Substitutions in a minibinder against a PBECR4 domain protein

The target was a PBECR4 domain-containing protein from Carnobacterium, possibly a single domain of it.

Target sequence: MEINCYADINFKALLDDYRHHFSGKLLIVETNYKALAEFSIVFNEKDLPHLMGWDKIMGKKKSAEFICGLIDKNQLTLESSKKHSRFNEAKKRMLNYNFIHDCFLHNTQNVCVMTKSMKPNPLNLDIVFYREGKREAVVLGLRKDLKSGLYVPTTLHNKNINCEYNRRARTKVNKTYWKL

Starting 68-residue minibinder: MIKIKVKDFELMVDDNKNLYISQITDDKEILKKMYKIMEEAKKKLKEGKDPEKVLEEAMKEIKKVLGV

Co-folded model of the target and the binder:
Amino acid sequence: MEINCYADINFKALLDDYRHHFSGKLLIVETNYKALAEFSIVFNEKDLPHLMGWDKIMGKKKSAEFICGLIDKNQLTLESSKKHSRFNEAKKRMLNYNFIHDCFLHNTQNVCVMTKSMKPNPLNLDIVFYREGKREAVVLGLRKDLKSGLYVPTTLHNKNINCEYNRRARTKVNKTYWKL
Amino acid sequence: MIKIKVKDFELMVDDNKNLYISQITDDKEILKKMYKIMEEAKKKLKEGKDPEKVLEEAMKEIKKVLGV
């Protein structure tokens, strides 16, 4: 599914796309960085409300499962959300949804940066994929789950161009492998 | 760990007989067929069949589904 403009946004279709391509799967990433030559990403649909900003519309006390349930019932939609004061934050994230496909399905975004040691690192991100456009960069942040050692897609947001990640050494993704 | 590569596609099996593929597709119907092929290959590996031959057969079936 491609989201190229506001008219393409459908919450149910977006959730179902993530379920079909990502949720429940593991991706092994091989890189040219010796200290992290290989890492694994795990995907779960419960990460999507925060990635898409649906939690900002619903408020912090609503679980990801509850939010996804409302989407499944067509009770949380573009139309029901468009007047919410934080709608534009969620809209911006959903317009960036294709970046997740670019990173992990199409492999057209194959450069990332290691961010764990950054100061400041207010989002506590361990790895970042980012791409600069004309006015803004789109940023997909991953956190390492310390218990499993697996990386989890955690944030999808925008930054102004010339962001702090430009100063980090580039890590090239050489290959990826999907565990099906 | 055993790998087999044809053009842009690579299959890999680890020491625990888990099966991996280097690319998947946006086409949901093609993806379902690929899952089925991978599950059959995984079953053959657990039955103790030759990993290289299992991967070669799976790749042949994946190429048919992709039209390559």

The site combined the target's C-terminal stretch, Lys175 to Leu180, with its strand residues Lys25 and Ile28 and a helical patch of His20, His21, His101, Leu105 and His106. All structures and outcomes were computed, and none was measured in a laboratory. Each variant carried substitutions in the current lead, meaning the best binder so far, initially the starting design.

Variant 1 changed Tyr20 to Lys, Ile24 to Ala and Asp26 to Glu. The tyrosine had rested on target Ile28, Tyr177, Trp178 and Lys179, and the isoleucine on target Leu105 and Trp178, while the aspartate had grazed the helical patch. The predicted interaction was weakened. No reliable pose emerged, possibly because two hydrophobic contacts were disturbed together.

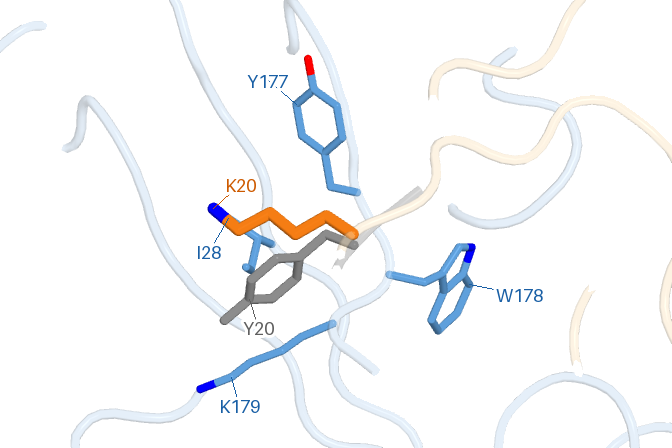
Tyr20 to Lys beside target Ile28, Tyr177, Trp178 and Lys179, with the old side chain gray, the new one orange and target residues blue. Throughout, dashed lines are the polar contacts of just the one model drawn; some don't hold up in repeat predictions, and the text doesn't count them.

Variant 2 changed the same Tyr20 to Met and Ile24 to Thr, plus Lys28 to Arg in the first helix, where the lysine had met target His20. Modelled with the target, it was seemingly a weaker binder. Its placement was uncertain; perhaps methionine and polar threonine could not reproduce the original packing.

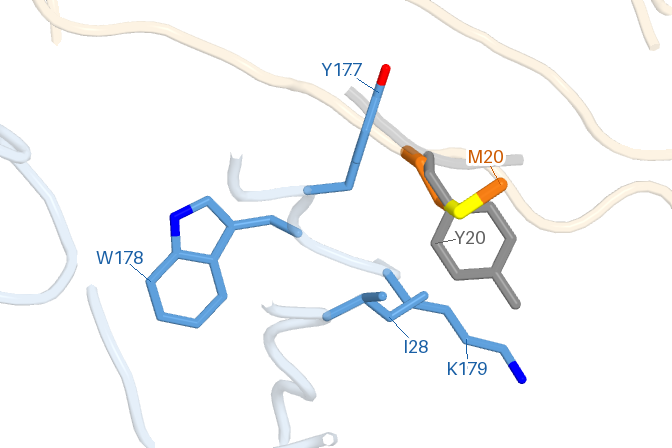
Tyr20 to Met beside target Ile28, Tyr177, Trp178 and Lys179.

Variant 3 changed Asn18 to Ser, Ile24 to Val and Met38 to Glu. The asparagine had touched target Lys179, the isoleucine target Leu105 and Trp178, and the methionine target Leu180. Prediction placed it below the current lead, without a dependable pose. Shorter side chains and a charge beside leucine may have cost hydrophobic contact.

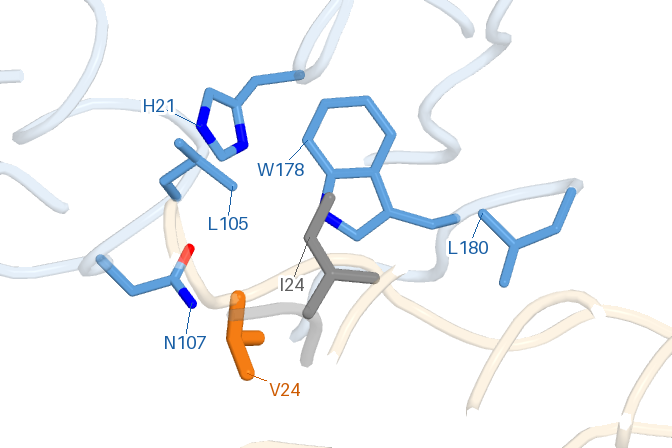
Ile24 to Val, overlaid on the earlier pose, near target Leu105, Trp178 and Leu180.

Variant 4 changed Tyr20 to Arg, Lys28 to Trp and Leu31 to Asp. The tyrosine had covered the target's terminal strand, the lysine had met target His20, and the leucine had brushed target His20 and His21. The computed interaction was weakened. The pose was too uncertain to show why.

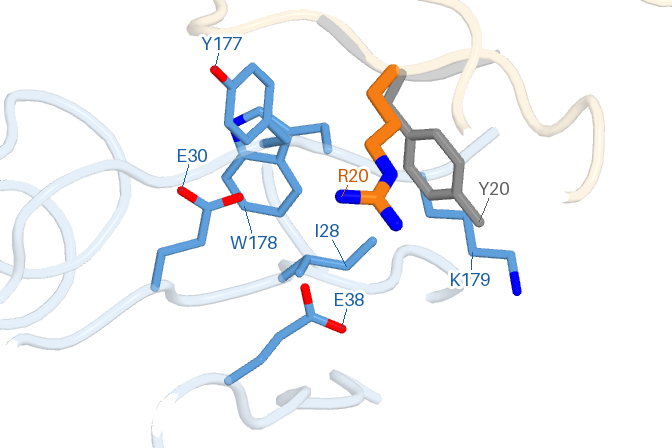
Tyr20 to Arg near target Ile28, Glu30, Glu38 and Tyr177.

Variant 5 changed Leu19 to Glu and Lys28 to Phe. The leucine had lightly touched target Trp178 to Leu180, and the lysine had leaned on target His20. In the model it seemed a weaker binder and could not be placed reliably. Glutamate may have unsettled the binder's third strand.

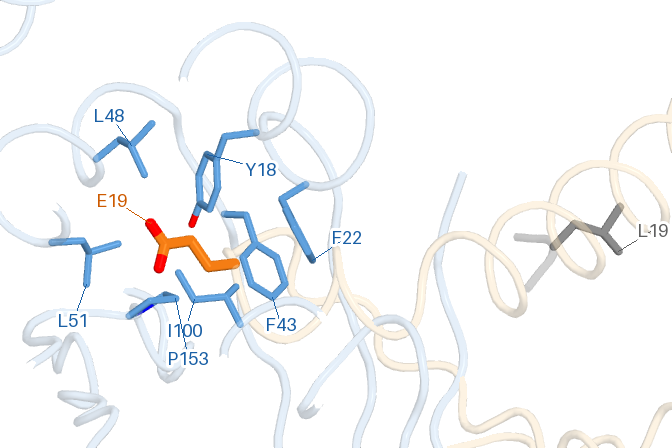
Leu19 to Glu, overlaid on the earlier pose, with target Tyr18, Phe22, Phe43 and Leu48.

Variant 6 changed Glu10 to Asp and Met12 to Tyr in the second strand. Both had contacted target Tyr177, and the glutamate had formed a salt bridge with target Lys175. Prediction put it below the current lead. No trustworthy pose resulted, though shorter reach or added bulk could have been responsible.

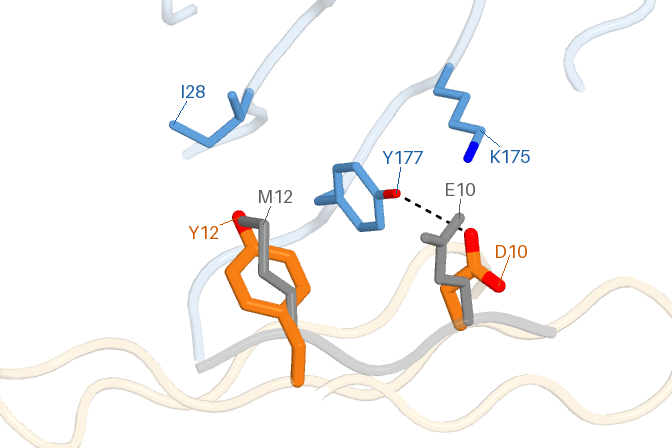
Glu10 to Asp and Met12 to Tyr near target Ile28, Lys175 and Tyr177.

Variant 7 changed Asp27 to Asn, Tyr35 to Trp and Glu39 to Leu. The aspartate had lacked a stable contact, the tyrosine had hydrogen-bonded to target Lys25 and touched target Leu180, and the glutamate had skimmed that leucine. The predicted interaction was greatly strengthened, and all three substitutions were carried forward. Binder Trp35 lay against target Lys25 and joined binder Leu39 around target Leu180, while binder Asn27 grazed target His21. Better hydrophobic burial plausibly outweighed the contacts lost by binder Glu10, although no substitution was tested alone.

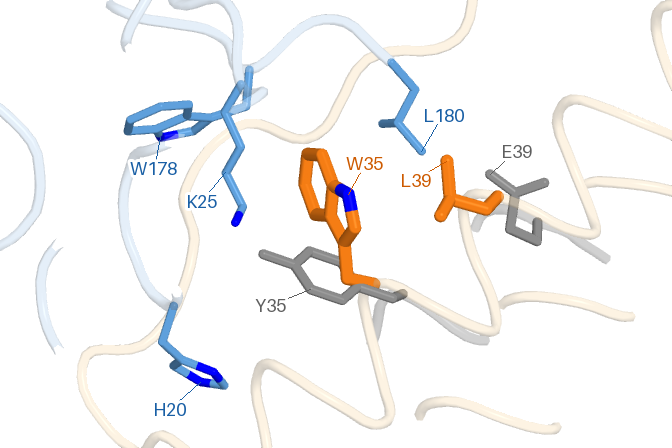
Tyr35 to Trp and Glu39 to Leu near target His20, Lys25, Trp178 and Leu180.

Variant 8 changed Ile24 to Met, Asn27 to Asp and Lys28 to Leu. The isoleucine had touched target Lys25, Leu105 and Trp178, the asparagine had brushed target His21, and the lysine had met target His20 and His21 and paired with target Asp17. It was modelled as a much weaker binder. Of these partners, methionine kept only Trp178, leucine only His20 and aspartate none, suggesting that both fit and charge pairing suffered.

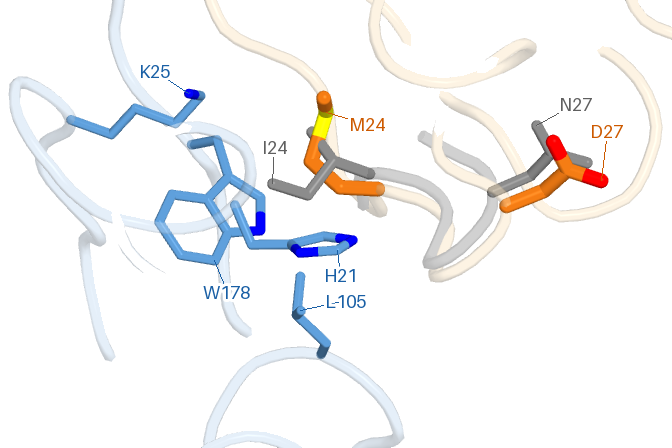
Ile24 to Met and Asn27 to Asp near target His21, Lys25, Leu105 and Trp178.

Variant 9 changed Leu19 to Phe, Ile21 to Met and Asn27 to His. The first two had made backbone hydrogen bonds with target Leu180 and Trp178, respectively, and the third had skimmed target His21. Prediction placed it far below the current lead, with no credible pose. The new side chains may have distorted the strand that presented those bonds.

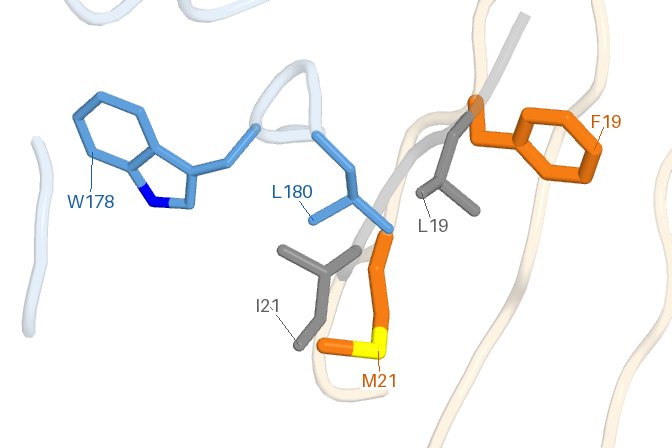
Leu19 to Phe and Ile21 to Met beside target Trp178 and Leu180.

Variant 10 changed Asp26 to Ser and Leu31 to His. The aspartate had hydrogen-bonded to target His101 and His106 and, through backbone, His21; the leucine had rested on target His20 and His21. The predicted interaction was preserved, and the current lead stayed. Serine lost the bond to target His101 while histidine gained one to target Lys25, so the effects may have cancelled.

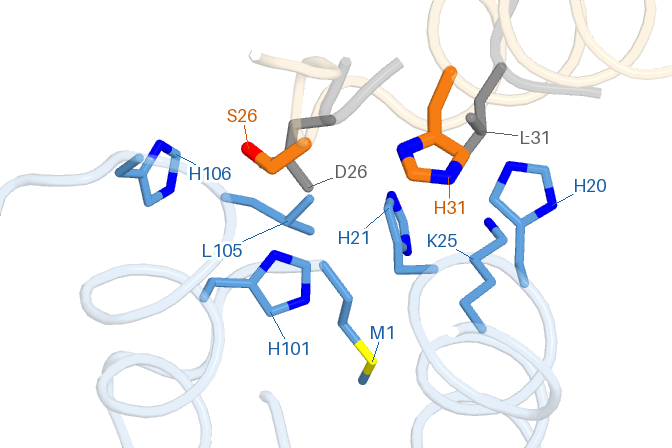
Asp26 to Ser and Leu31 to His near target His21, Lys25, His101 and His106.

Variant 11 changed Ser22 to Asn and, again, Leu31 to His. The serine had only grazed target Thr176 to Trp178, while the leucine had lain on target His20 and His21. Modelled in the complex, it seemed a stronger binder and became the current lead. Binder Asn22 met target Tyr177, and binder His31 touched target His21 and Leu105 while hydrogen-bonding to target Lys25 and the His20 backbone. Histidine, which can both pack and bond, may have helped once binder Asp26 was retained, but the asparagine could equally have contributed.

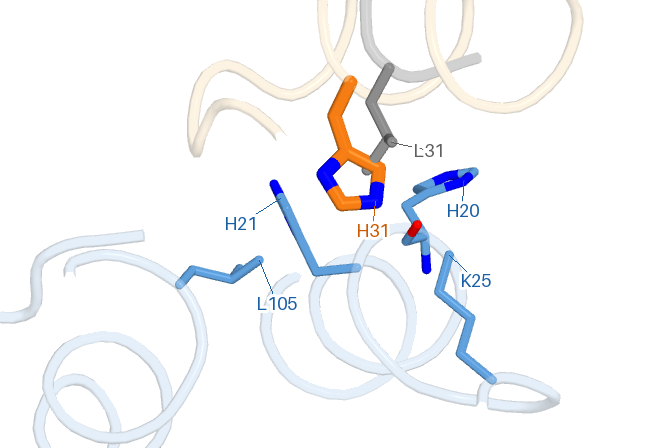
Leu31 to His among target His20, His21, Lys25 and Leu105.

Variant 12 changed Met12 to Phe, Asn18 to Met and Ile24 to Trp. Their target partners had been, respectively, Tyr177, Lys179 and the cluster of Lys25, Leu105 and Trp178. Prediction ranked it far below the current lead. Those contacts survived, but binder Asn22, Asp26 and His31 each lost one, suggesting that added bulk displaced neighbours.

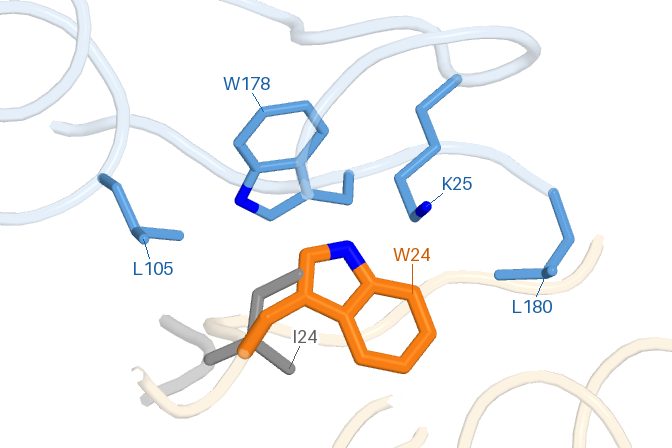
Ile24 to Trp near target Lys25, Leu105, Trp178 and Leu180.

Variant 13 changed Asp26 to Trp and Asn27 to Asp. The old aspartate had bonded to three target histidines, and the asparagine had brushed one, His21. The computed interaction was greatly weakened. Neither new residue held a lasting contact, and binder His31 lost its bond to target Lys25. Tryptophan probably could not fit a niche suited to small polar groups.

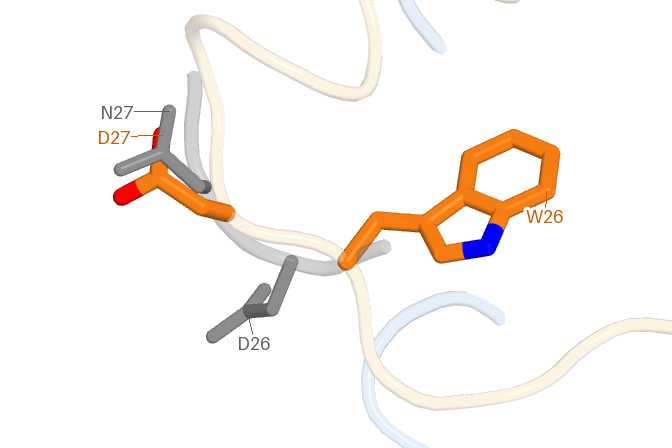
Asp26 to Trp and Asn27 to Asp, with the old binder overlaid on the new pose and no target residue near enough to draw.

Variant 14 changed Glu10 to Gln, Ile21 to Leu and His31 to Tyr. The glutamate had skimmed target Tyr177, the isoleucine had paired with the target Trp178 backbone, and the histidine had bridged target His20 and Lys25. It appeared a much weaker binder in the model. The backbone bond persisted, but the pose shifted, tyrosine touched only target Leu105, and binder Asp26 lost two hydrogen bonds. The larger ring may have pushed the loop away.

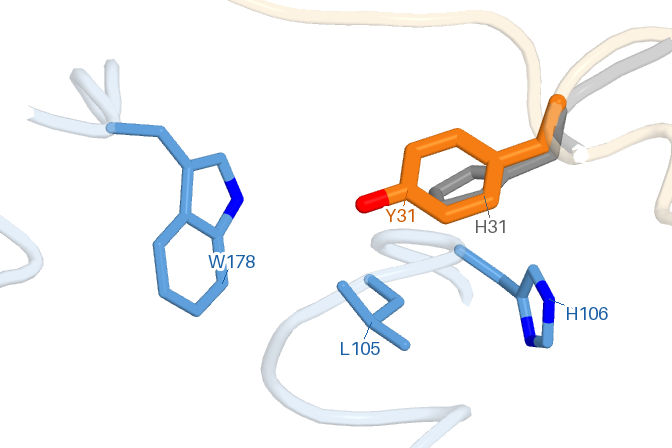
His31 to Tyr, with the old binder overlaid on the new pose, near target Leu105, His106 and Trp178.

Variant 15 changed Lys28 to Leu and His31 to Tyr, both of which had contacted target His20 and His21. Prediction put it far below the current lead. Tyrosine bonded to target His20, His21 and Lys25, yet binder Asp26 lost target His101 and binder Trp35 lost target Trp178. Local bonds apparently could not offset a poorer fit elsewhere, though removing lysine may also have mattered.

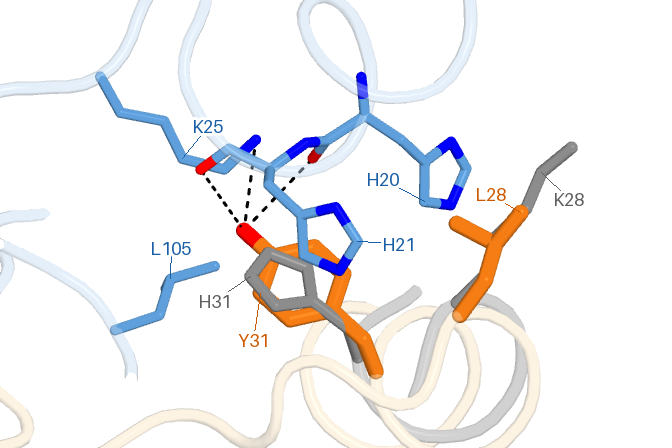
His31 to Tyr and Lys28 to Leu near target His20, His21, Lys25 and Leu105.

Variant 16 changed Tyr20 to Lys, Gln23 to Leu and Thr25 to Leu. The tyrosine had covered target Ile28, Tyr177 and Lys179, the glutamine had grazed target Trp178, and the threonine had lacked a regular partner. The predicted interaction was greatly weakened. Lysine kept the tyrosine's partners and binder Glu10 regained its salt bridge, but binder Ile24 and Asp26 lost contacts, perhaps because the leucines rearranged their loop.

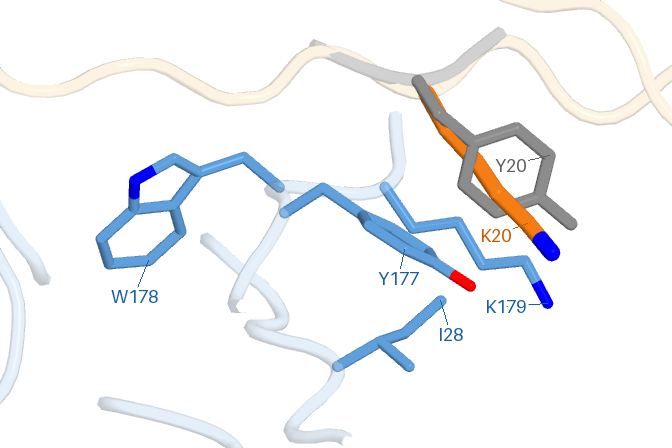
Tyr20 to Lys beside target Ile28, Tyr177, Trp178 and Lys179.

Variant 17 changed Glu10 to Lys and Asn27 to Gln, which had lightly touched target Tyr177 and His21, respectively. It was modelled as a weaker binder. Glutamine remained peripheral, while the new lysine sat near target Lys175, making charge repulsion a likely cause.

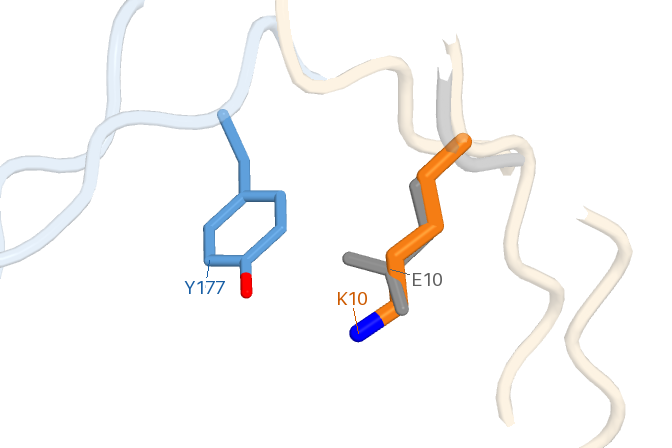
Glu10 to Lys beside target Tyr177.

The best design was variant 11, predicted to bind far better than the start. It carried Ser22 to Asn, Asp27 to Asn, Leu31 to His, Tyr35 to Trp and Glu39 to Leu.

Final sequence: MIKIKVKDFELMVDDNKNLYINQITDNKEIHKKMWKIMLEAKKKLKEGKDPEKVLEEAMKEIKKVLGV

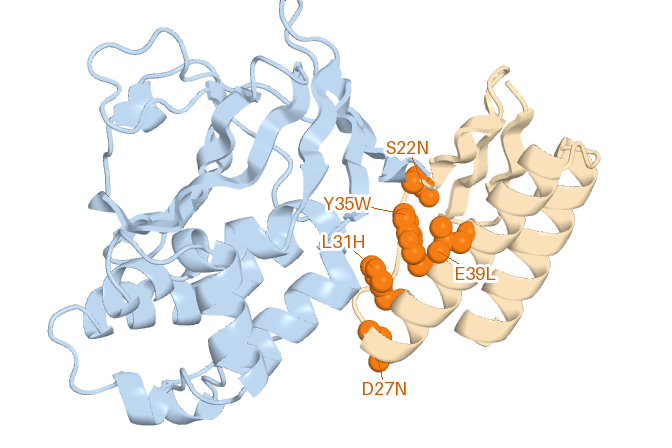
The final complex, with the target pale blue, the binder pale orange and side chains differing from the start as orange spheres.

Because substitutions always came in groups, preferences at single positions remained inferences. The predictions favored a binder strand paired through Leu19 and Ile21 with the target's C-terminal backbone, with binder Met12, Tyr20 and Asn22 against target Tyr177. They favored hydrophobic binder residues, Trp35, Met38 and Leu39, around target Leu180, and a branched Ile24 against target Leu105 and Trp178. Facing the target's histidines, they favored a small polar residue at binder position 26, neutral Asn27, Lys28 and a hydrogen-bonding His31. They disfavored designs with extra bulk in the binder's loop, any tested replacement of its Tyr20, Ile24 or Lys28, tyrosine at its position 31, acids at its positions 19 or 38, or a positive charge beside target Lys175.